The binder, a nanobody, covered two helical stretches and the neighbouring loops on TusD, a DsrE-family component of the bacterial TusBCD sulfur relay complex. This surface mixed charged and hydrophobic side chains with glycines, which leave the backbone accessible.

Target sequence: MKILVHLTHGPSAPTQADRAFLIAKTAIEEGHQVSMFLAGAAVELMRDENLNQTLGIGETAITLRDSVNSIIEGGGKIVLSKVSCGARGIEEAELEGKKVELGMPNALVKMTVENDRVITYG

Starting nanobody: EVQLLESGGGEVQPGGSLRLSCAASGFTLSSRSSSWYRQAPGKQREWVSVITPTGATNYAESVKGRFTISRDNAKNTLYLQMSSLRAEDTAVYYCTSFNMGRGRNEEYTTYWGQGTLVTVKP

Folding the sequences together gives this model.
């Protein structure tokens, strides 16, 4: 199936963010096509300082960057709200090389219509 | 020592077929997810297909219906059967093997082959 994971929790709510990425990885491993849409504070997760952190409580040394990379390697798509990035001073140059896309509000609506199920961490 | 070795690339006419192979050594291919990527000259590397440990598969929209990913667990080998080839399929094809880094002392790792060239004549 096609599954959209919508996340609005940022670095100040690391458990919700961690679980959103965990569920995306789990869905890919079960053979679903996965997209994520990060909005609000969640766009800050793509800053290097947050990508280099291990989110949530865990005994493993997996960083958010490694979670993002595994999702991308499994064919997952990650879209950040362009409006949210603008409000937080996150420029396109800062996202270069991170294999994410920017989207306006119409992208979230389109992704919602095109996917079979939506899971929201917000 | 971990290795992924692609083979089966070559020149083909439009509409033709090729089968790419990726022989894995130093680890069990079926315990991990595996993807094919391709990179055309002057373009960014793009995801083509994935097969998961359970055998679930997904494809990029541009190759759906034309390409089939498979895995032979006894031979520890990943395959990409390509048919109805077009000029835009010309690229270096890479196999990868990765885990989702799901925790419990499982560190995220990804392995890449050196690539095999596929040329579809104009």
């Amino acid at each position: 199936m096609k599954i959209l994971v919508h996340l609005t929790h940022g670095p100040s709510a690391p458990t919700q963010a961690d679980r959103a990425f965990l569920i995306a990885k789990t869905a890919i491993e079960e053979g679903h096509q996965v997209s994520m849409f990060l909005a609000g504070a969640a766009v800050e997760l793509m800053r290097d300082e947050n990508l280099n952190q291990t989110l949530g409580i865990g005994e493993t040394a997996i960083t958010l960057r490694d979670s993002v990379n595994s999702i991308i390697e499994g064919g997952g798509k990650i879209v950040l709200s362009k409006v949210s990035c603008g409000a937080r001073g996150i420029e396109e140059a800062e996202l270069e090389g991170k294999k994410v896309e920017l989207g306006m509000p119409n992208a979230l609506v389109k992704m919602t219509v095109e996917n079979d199920r939506v899971i929201t961490y917000g | 020592e971990v290795q992924l070795l692609e083979s089966g690339g070559g020149e083909v006419q439009p509409g033709g077929s090729l089968r790419l192979s990726c022989a894995a050594s130093g680890f069990t291919l079926s315990s991990r997810s595996s993807s094919w990527y391709r990179q055309a000259p002057g373009k960014q590397r793009e995801w083509v297909s994935v097969i998961t440990p359970t055998g679930a598969t997904n494809y990029a929209e541009s190759v759906k219906g034309r390409f089939t990913i498979s895995r032979d667990n006894a031979k520890n080998t990943l395959y990409l059967q390509m048919s109805s080839l077009r000029a835009e399929d010309t690229a270096v094809y890479y196999c990868t093997s990765f885990n989702m880094g799901r925790g419990r002392n499982e560190e995220y790792t990804t392995y890449w082959g050196q690539g095999t060239l596929v040329t579809v004549k104009p």

At the start, the binder's CDR3 loop lay across both helices, around target Glu29 and Glu73, with support from CDR1, CDR2 and the framework. Numbering is sequential along each chain, and residues belong to the binder unless assigned to the target. Each design was compared with its parent, the best design up to that point. All structures and mutation effects came from computational prediction, and none was measured.

## Design 1: Thr110Ser

Our model suggested that Thr110Ser enhanced recognition of the target. This CDR3 position hydrogen-bonded to target Glu73 before and after, so the contacts did not explain the gain, although the methyl group was evidently dispensable. This design became the parent.

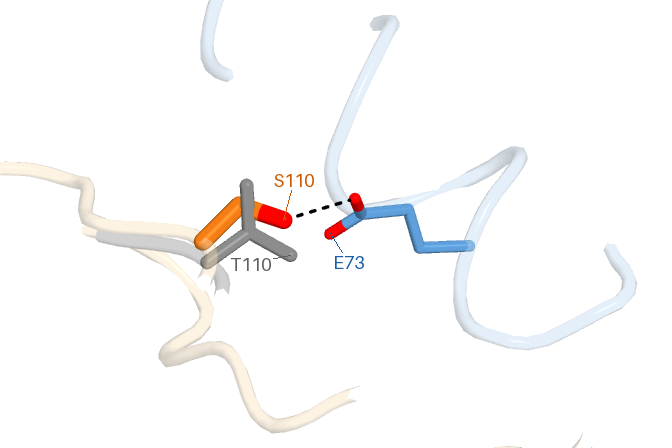
Thr110Ser beside target Glu73, with the old side chain in gray, the new one in orange and the target in blue. Each close-up shows one of several predicted models, with close polar atoms joined by dashes; the description keeps to bonds found in a majority of the models.

## Design 2: Glu107Arg

Here Glu107Arg kept predicted binding steady. Neither residue made a lasting target contact from this CDR3 position, which may explain why charge reversal was tolerated. Thr96 gained a hydrogen bond to target Glu73, but the parent stayed.

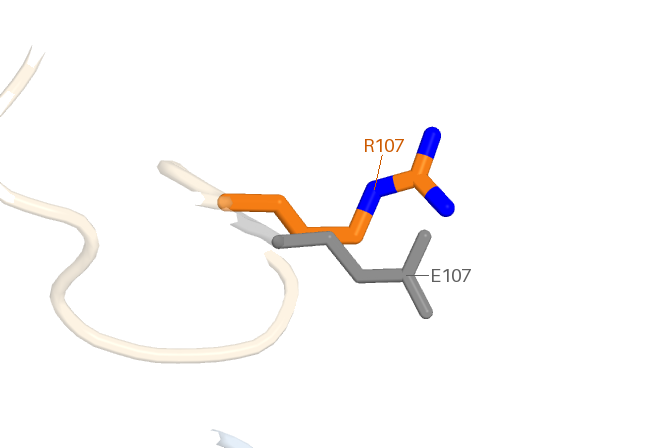
Glu107Arg, with no target residue near enough to draw.

## Design 3: Phe98Tyr

For Phe98Tyr, the prediction was greatly reduced binding. In CDR3, Phe98 had rested against target Glu73 and Gly74. Tyrosine kept the first contact and hydrogen-bonded to the glycine's backbone. Burying an extra hydroxyl may have cost more than that bond returned.

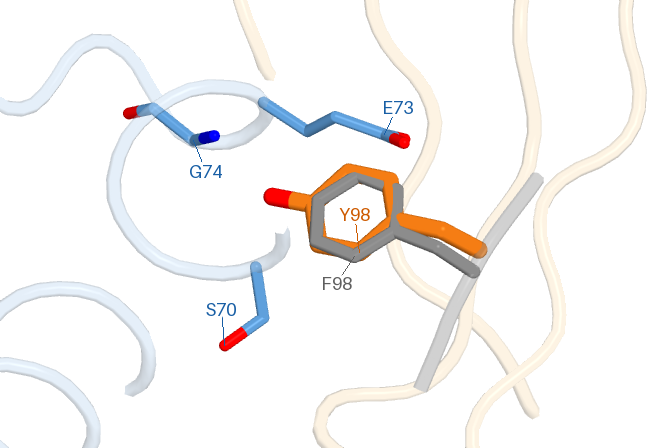
Phe98Tyr with target Ser70, Glu73 and Gly74.

## Design 4: Phe98Leu, Gly101Asp

Predicted affinity following Phe98Leu and Gly101Asp fell far below the parent's. The mutations removed the aromatic ring and put a carboxylate where Gly101 had grazed target Lys25 and Ile62. The binder could not be placed reliably, so neither mutation could be singled out.

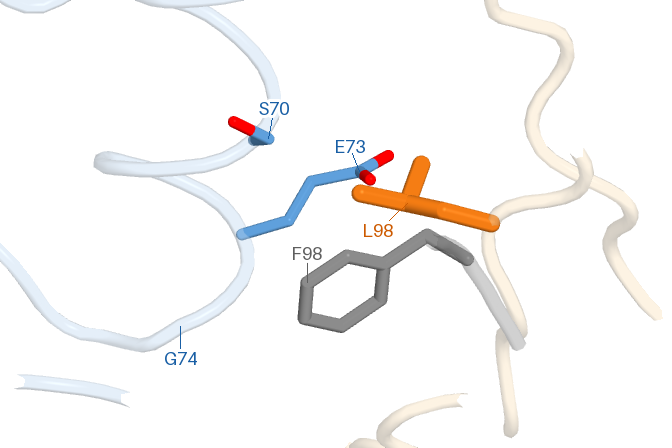
Phe98Leu, overlaid on the parent's pose, with target Ser70, Glu73 and Gly74.

## Design 5: Met100Arg, Arg104Glu

Modelling suggested that Met100Arg with Arg104Glu severely hindered recognition. Met100 had bridged the helices, touching target Lys25, Ile28, Glu29 and Ser70, while Arg104, also in CDR3, skimmed the target loop at Glu59 to Ala61. A charge may have suited methionine's niche poorly, but the modelled complex was too uncertain to tell.

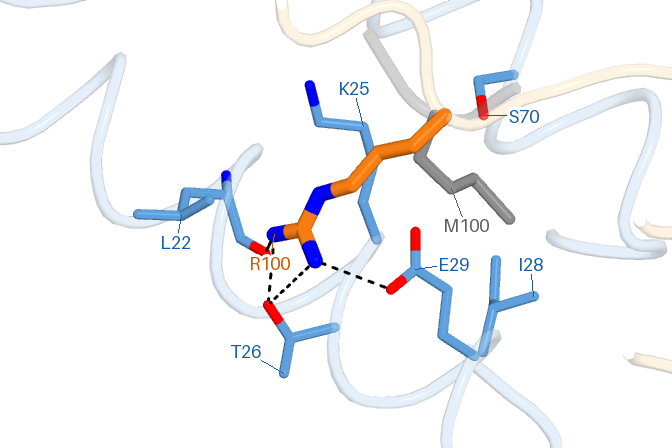
Met100Arg among target residues including Lys25, Ile28, Glu29 and Ser70.

## Design 6: Val50Leu, Met100Gln

Here Val50Leu and Met100Gln left computed binding about level. Leu50 in CDR2 touched target Gly74 as valine had, while Gln100 kept only target Glu29 of methionine's partners. Glutamine's similar, uncharged shape may have sufficed, or leucine may have compensated. Neither was carried forward.

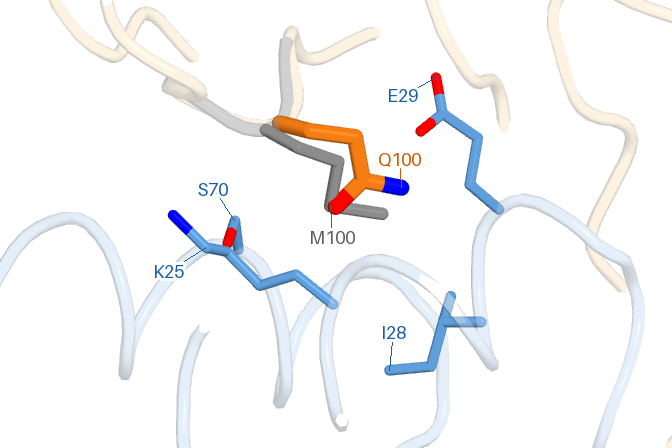
Met100Gln with target Lys25, Ile28, Glu29 and Ser70.

## Design 7: Phe98Asn, Met100His, Arg102Thr

The prediction for Phe98Asn, Met100His and Arg102Thr was much weaker binding. Two hydrophobic CDR3 side chains became polar, and the arginine that had hydrogen-bonded to target Thr26 and formed a salt bridge with target Glu29 was gone. No dependable complex emerged to show which loss mattered.

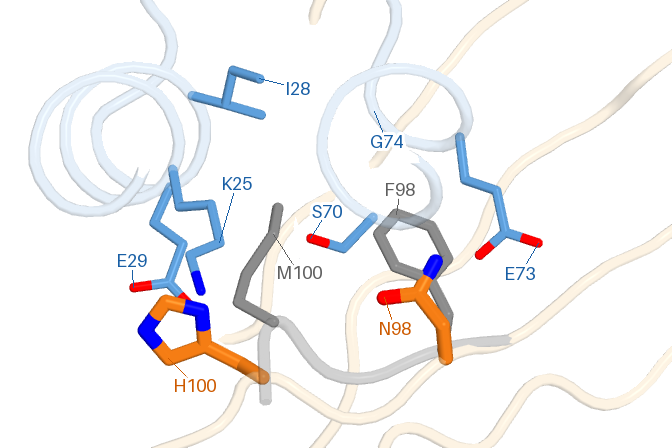
Met100His and Phe98Asn, superimposed on the parent's pose, near target Lys25, Glu29, Ser70 and Glu73.

## Design 8: Ser35Tyr, Thr57Glu, Met100Gly

Relative to the parent, expected affinity dropped steeply after Ser35Tyr, Thr57Glu and Met100Gly. Ser35 in CDR1 had hydrogen-bonded to the backbone of target Glu73, and Thr57 in CDR2 had brushed target Gly31. Crowding by tyrosine and loss of methionine's packing were plausible causes, though the binder's position was unresolved.

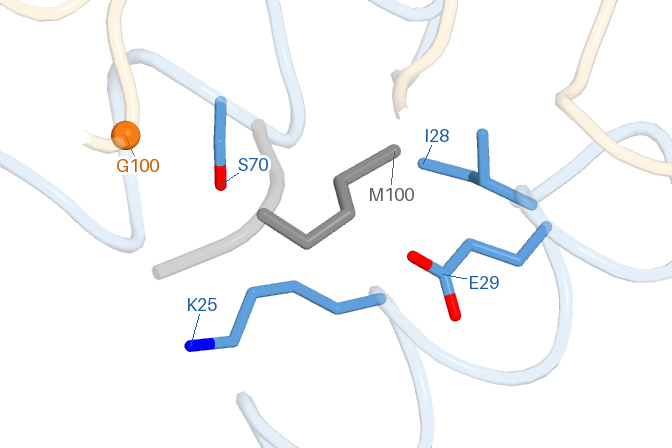
Met100Gly, laid onto the parent's pose, with target Lys25, Ile28, Glu29 and Ser70.

## Design 9: Gly101Pro, Arg102Met

Our model suggested that Gly101Pro with Arg102Met improved recognition. Where glycine had made only glancing contact, Pro101 packed against target Ile62 and hydrogen-bonded through its backbone to target Lys25. Met102 gave up arginine's polar bonds and lay against target Lys25 and Glu29, whose side chains offer hydrocarbon as well as charge. Proline may also have stiffened the loop, although the two effects were not separated.

Elsewhere, Tyr37 and Thr96 gained hydrogen bonds to target Glu73, Asn58 met target Gln33, and Val50 left target Gly74. This design became the parent.

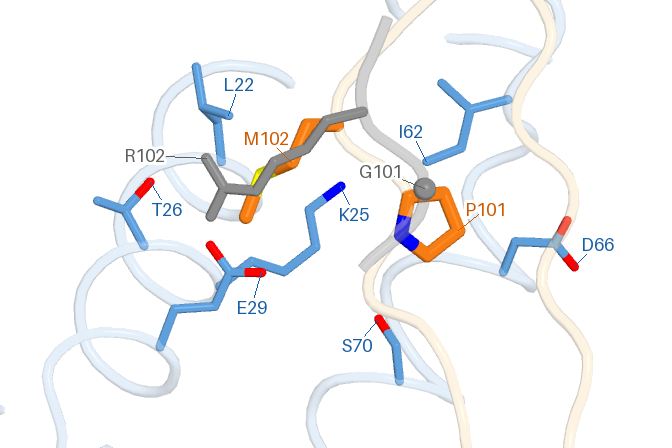
Arg102Met and Gly101Pro near target Lys25, Thr26, Glu29 and Ile62.

## Design 10: Thr96His, Met100Thr, Arg104Leu

Here Thr96His, Met100Thr and Arg104Leu sharply lowered predicted binding. They replaced a hydrogen-bond partner of target Glu73, shortened the side chain spanning the helices, and altered a light contact with target Glu59 and Ala61. Without a trustworthy structure, the cause remained open.

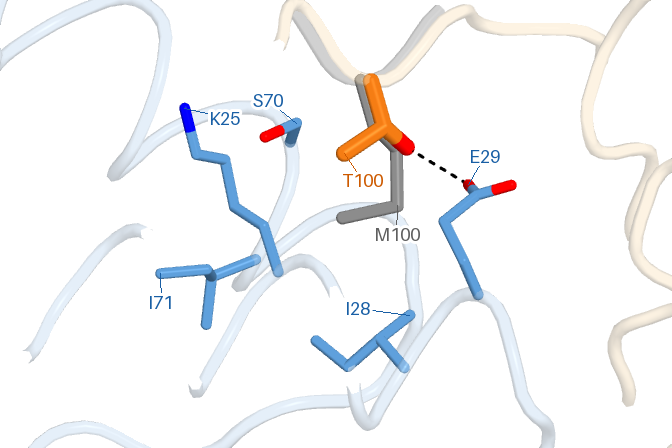
Met100Thr with target Lys25, Ile28, Glu29, Ser70 and Ile71.

## Design 11: Met102Tyr, Gly103His

For Met102Tyr with Gly103His, the prediction was essentially unchanged binding. Tyr102 kept methionine's partners, reached target Leu22, and hydrogen-bonded to target Thr26 and Glu29. His103 remained at the fringe, as glycine had, and Met100 lost contact with target Ile71. The added bonds brought no net benefit, and the parent was retained.

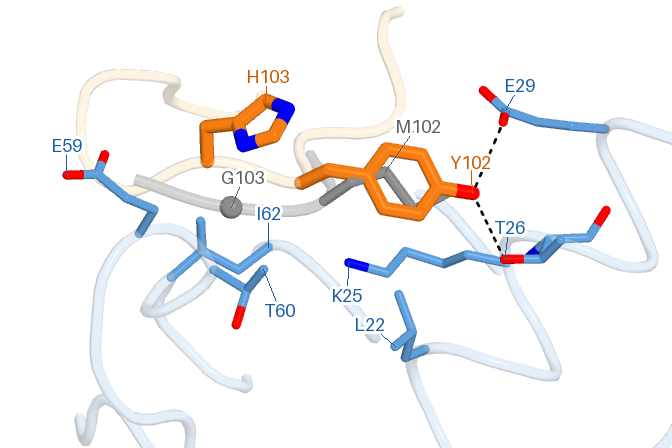
Met102Tyr and Gly103His near target Leu22, Thr26, Glu29 and Ile62.

## Design 12: Thr54Lys, Ala56Gly, Glu107Arg

Modelled affinity following Thr54Lys, Ala56Gly and Glu107Arg rose above the parent's. In CDR2, position 54 still only grazed target Glu29, and Gly56 gave up alanine's packing against target Glu30. Arg107 brushed target Asp66, as glutamate had, and also target Thr63.

Elsewhere, Val50 regained target Gly74, framework Glu61 formed a salt bridge with target Lys2, and Lys64 hydrogen-bonded to target Gln33, while Tyr37 lost its bond to target Glu73. Added positive charge near acidic residues, or a small shift in seating, may have helped, though Glu107Arg alone had earlier been neutral. All three mutations were carried forward.

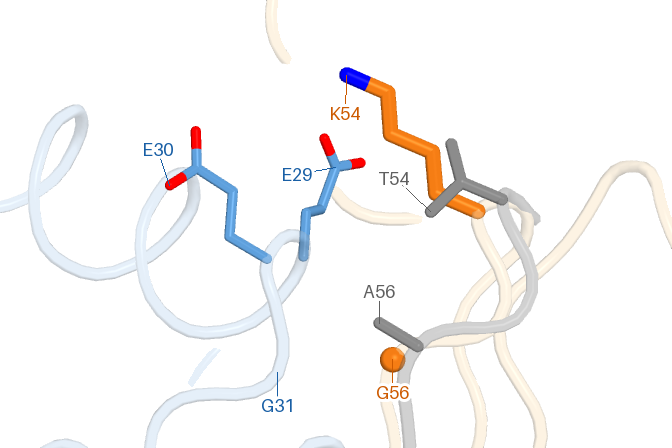
Ala56Gly and Thr54Lys with target Glu29, Glu30 and Gly31.

## Design 13: Phe98Tyr

The model suggested that Phe98Tyr strongly hindered recognition in this parent too. The ring still touched target Ser70, Glu73 and Gly74, and a hydrogen bond to the glycine's backbone appeared again, while Glu61 lost its salt bridge to target Lys2. The repeated penalty implied that this site accommodated the hydroxyl poorly.

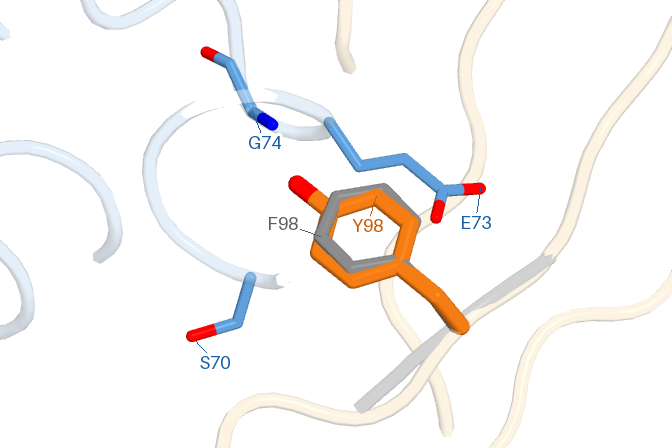
Phe98Tyr against target Ser70, Glu73 and Gly74.

## Design 14: Met100Phe, Met102Gly, Tyr108Arg

Here Met100Phe, Met102Gly and Tyr108Arg greatly lowered computed binding. Phe100 kept methionine's partners and added target Ile71, but Gly102 lost the packing against target Lys25 and Glu29. In CDR3, Arg108 traded tyrosine's hydrogen bond to target Glu73 for a salt bridge and lost a backbone bond to target Asp66. Thr96 and Pro101 also lost their hydrogen bonds. New bonds from Asn99 and Arg108 to target Ser70 apparently did not compensate.

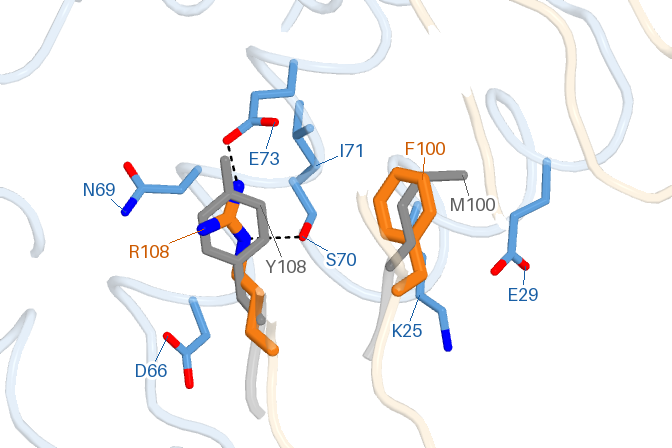
Met100Phe and Tyr108Arg near target Lys25, Glu29, Asp66, Ser70 and Glu73.

## Design 15: Ser35Lys, Met100Trp, Arg104Tyr

With Ser35Lys, Met100Trp and Arg104Tyr, the predicted result was far weaker binding. In the parent, Arg104 had hydrogen-bonded to the backbone of target Gly58 and Glu59. Disturbing those bonds, or forcing larger residues against the helices at positions 35 and 100, could have been responsible, but no reliable arrangement was found.

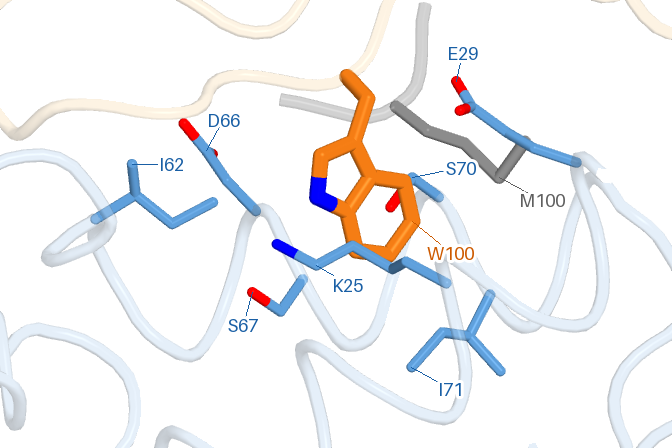
Met100Trp, overlaid on the parent's pose, near target Lys25, Glu29, Ile62 and Ser70.

## Design 16: Gly103Ser

Predicted affinity following Gly103Ser was maintained. Like glycine, serine only skimmed the target loop from Glu59 to Ile62, consistent with a tolerant position at the edge of the interface. The parent was kept.

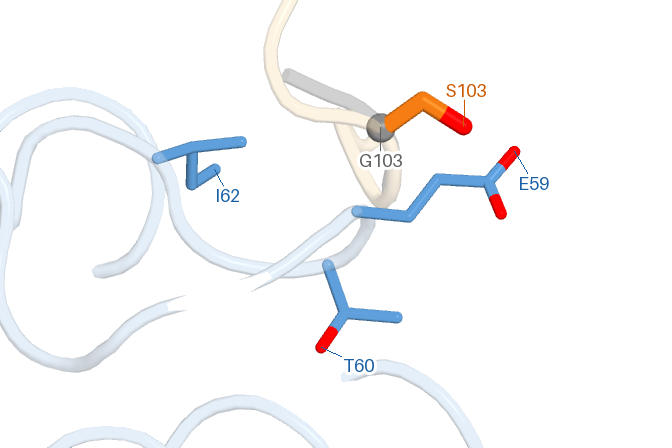
Gly103Ser with target Glu59, Thr60 and Ile62.

## Design 17: Gly56Ser, Pro101Gly, Met102Tyr

Our model suggested that Gly56Ser, Pro101Gly and Met102Tyr hindered recognition. Ser56 stayed peripheral, and Gly101 kept the backbone bond to target Lys25 but lost the packing against target Ile62. Tyr102 added contact with target Leu22 and hydrogen bonds to target Lys25 and Glu29. Met100 gained a hydrogen bond, while Thr52, Lys64 and Tyr108 lost hydrogen bonds. Since tyrosine had been tolerated in design 11, losing proline or Gly56 seemed the likelier cause.

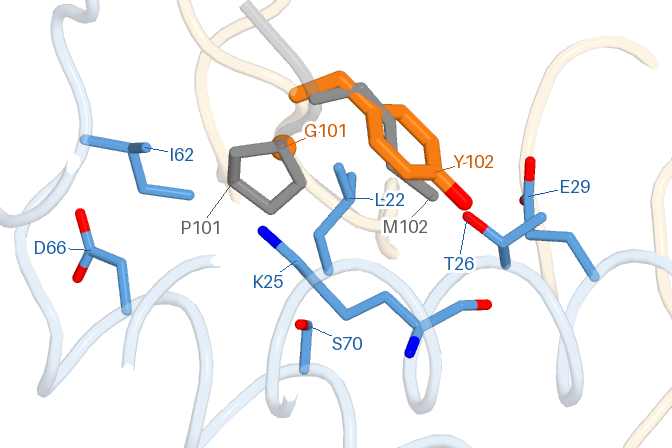
Met102Tyr and Pro101Gly near target Leu22, Lys25, Glu29 and Ile62.

## What the predictions favored

Design 12 was the best overall, with a confidently modelled interface and far better predicted binding than the start. It carried Thr54Lys, Ala56Gly, Gly101Pro, Arg102Met, Glu107Arg and Thr110Ser.

Final nanobody: EVQLLESGGGEVQPGGSLRLSCAASGFTLSSRSSSWYRQAPGKQREWVSVITPKGGTNYAESVKGRFTISRDNAKNTLYLQMSSLRAEDTAVYYCTSFNMPMGRNERYTSYWGQGTLVTVKP

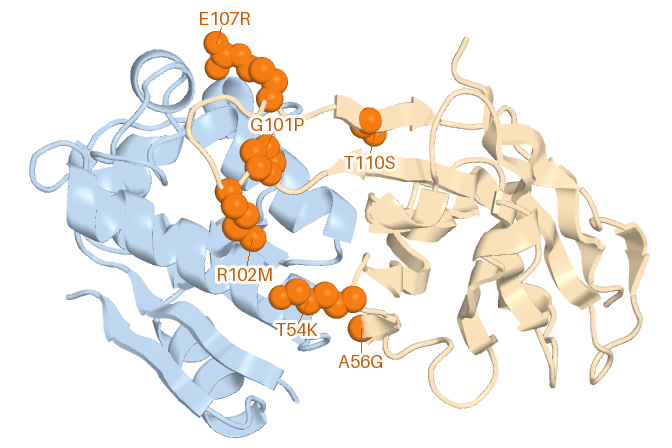
The final complex, with the target in pale blue, the binder in pale orange and side chains that differ from the start as orange spheres.

The predictions favored a hydrophobic CDR3 centre: phenylalanine at 98 over target Glu73 and Gly74, flexible methionine at 100 between the helices, and Pro101 paired with methionine, or possibly tyrosine, at 102. Around it they favored hydroxyl-bearing residues, with Thr96, Tyr108 and Ser110 bonding to target Glu73, and Ser35 and Tyr37 to the nearby target backbone. Trp47 and Val50 covered target Gly74, while Thr52, Asn58, Glu61, Lys64 and Arg104 supplied outer polar contacts. Positions 103 and 107 tolerated change.

The clearest thing to avoid was tyrosine at 98. Combinations that removed that ring or enlarged Ser35 also fared badly, as did all those replacing Met100 except the one with glutamine, although none of these mutations was tested alone.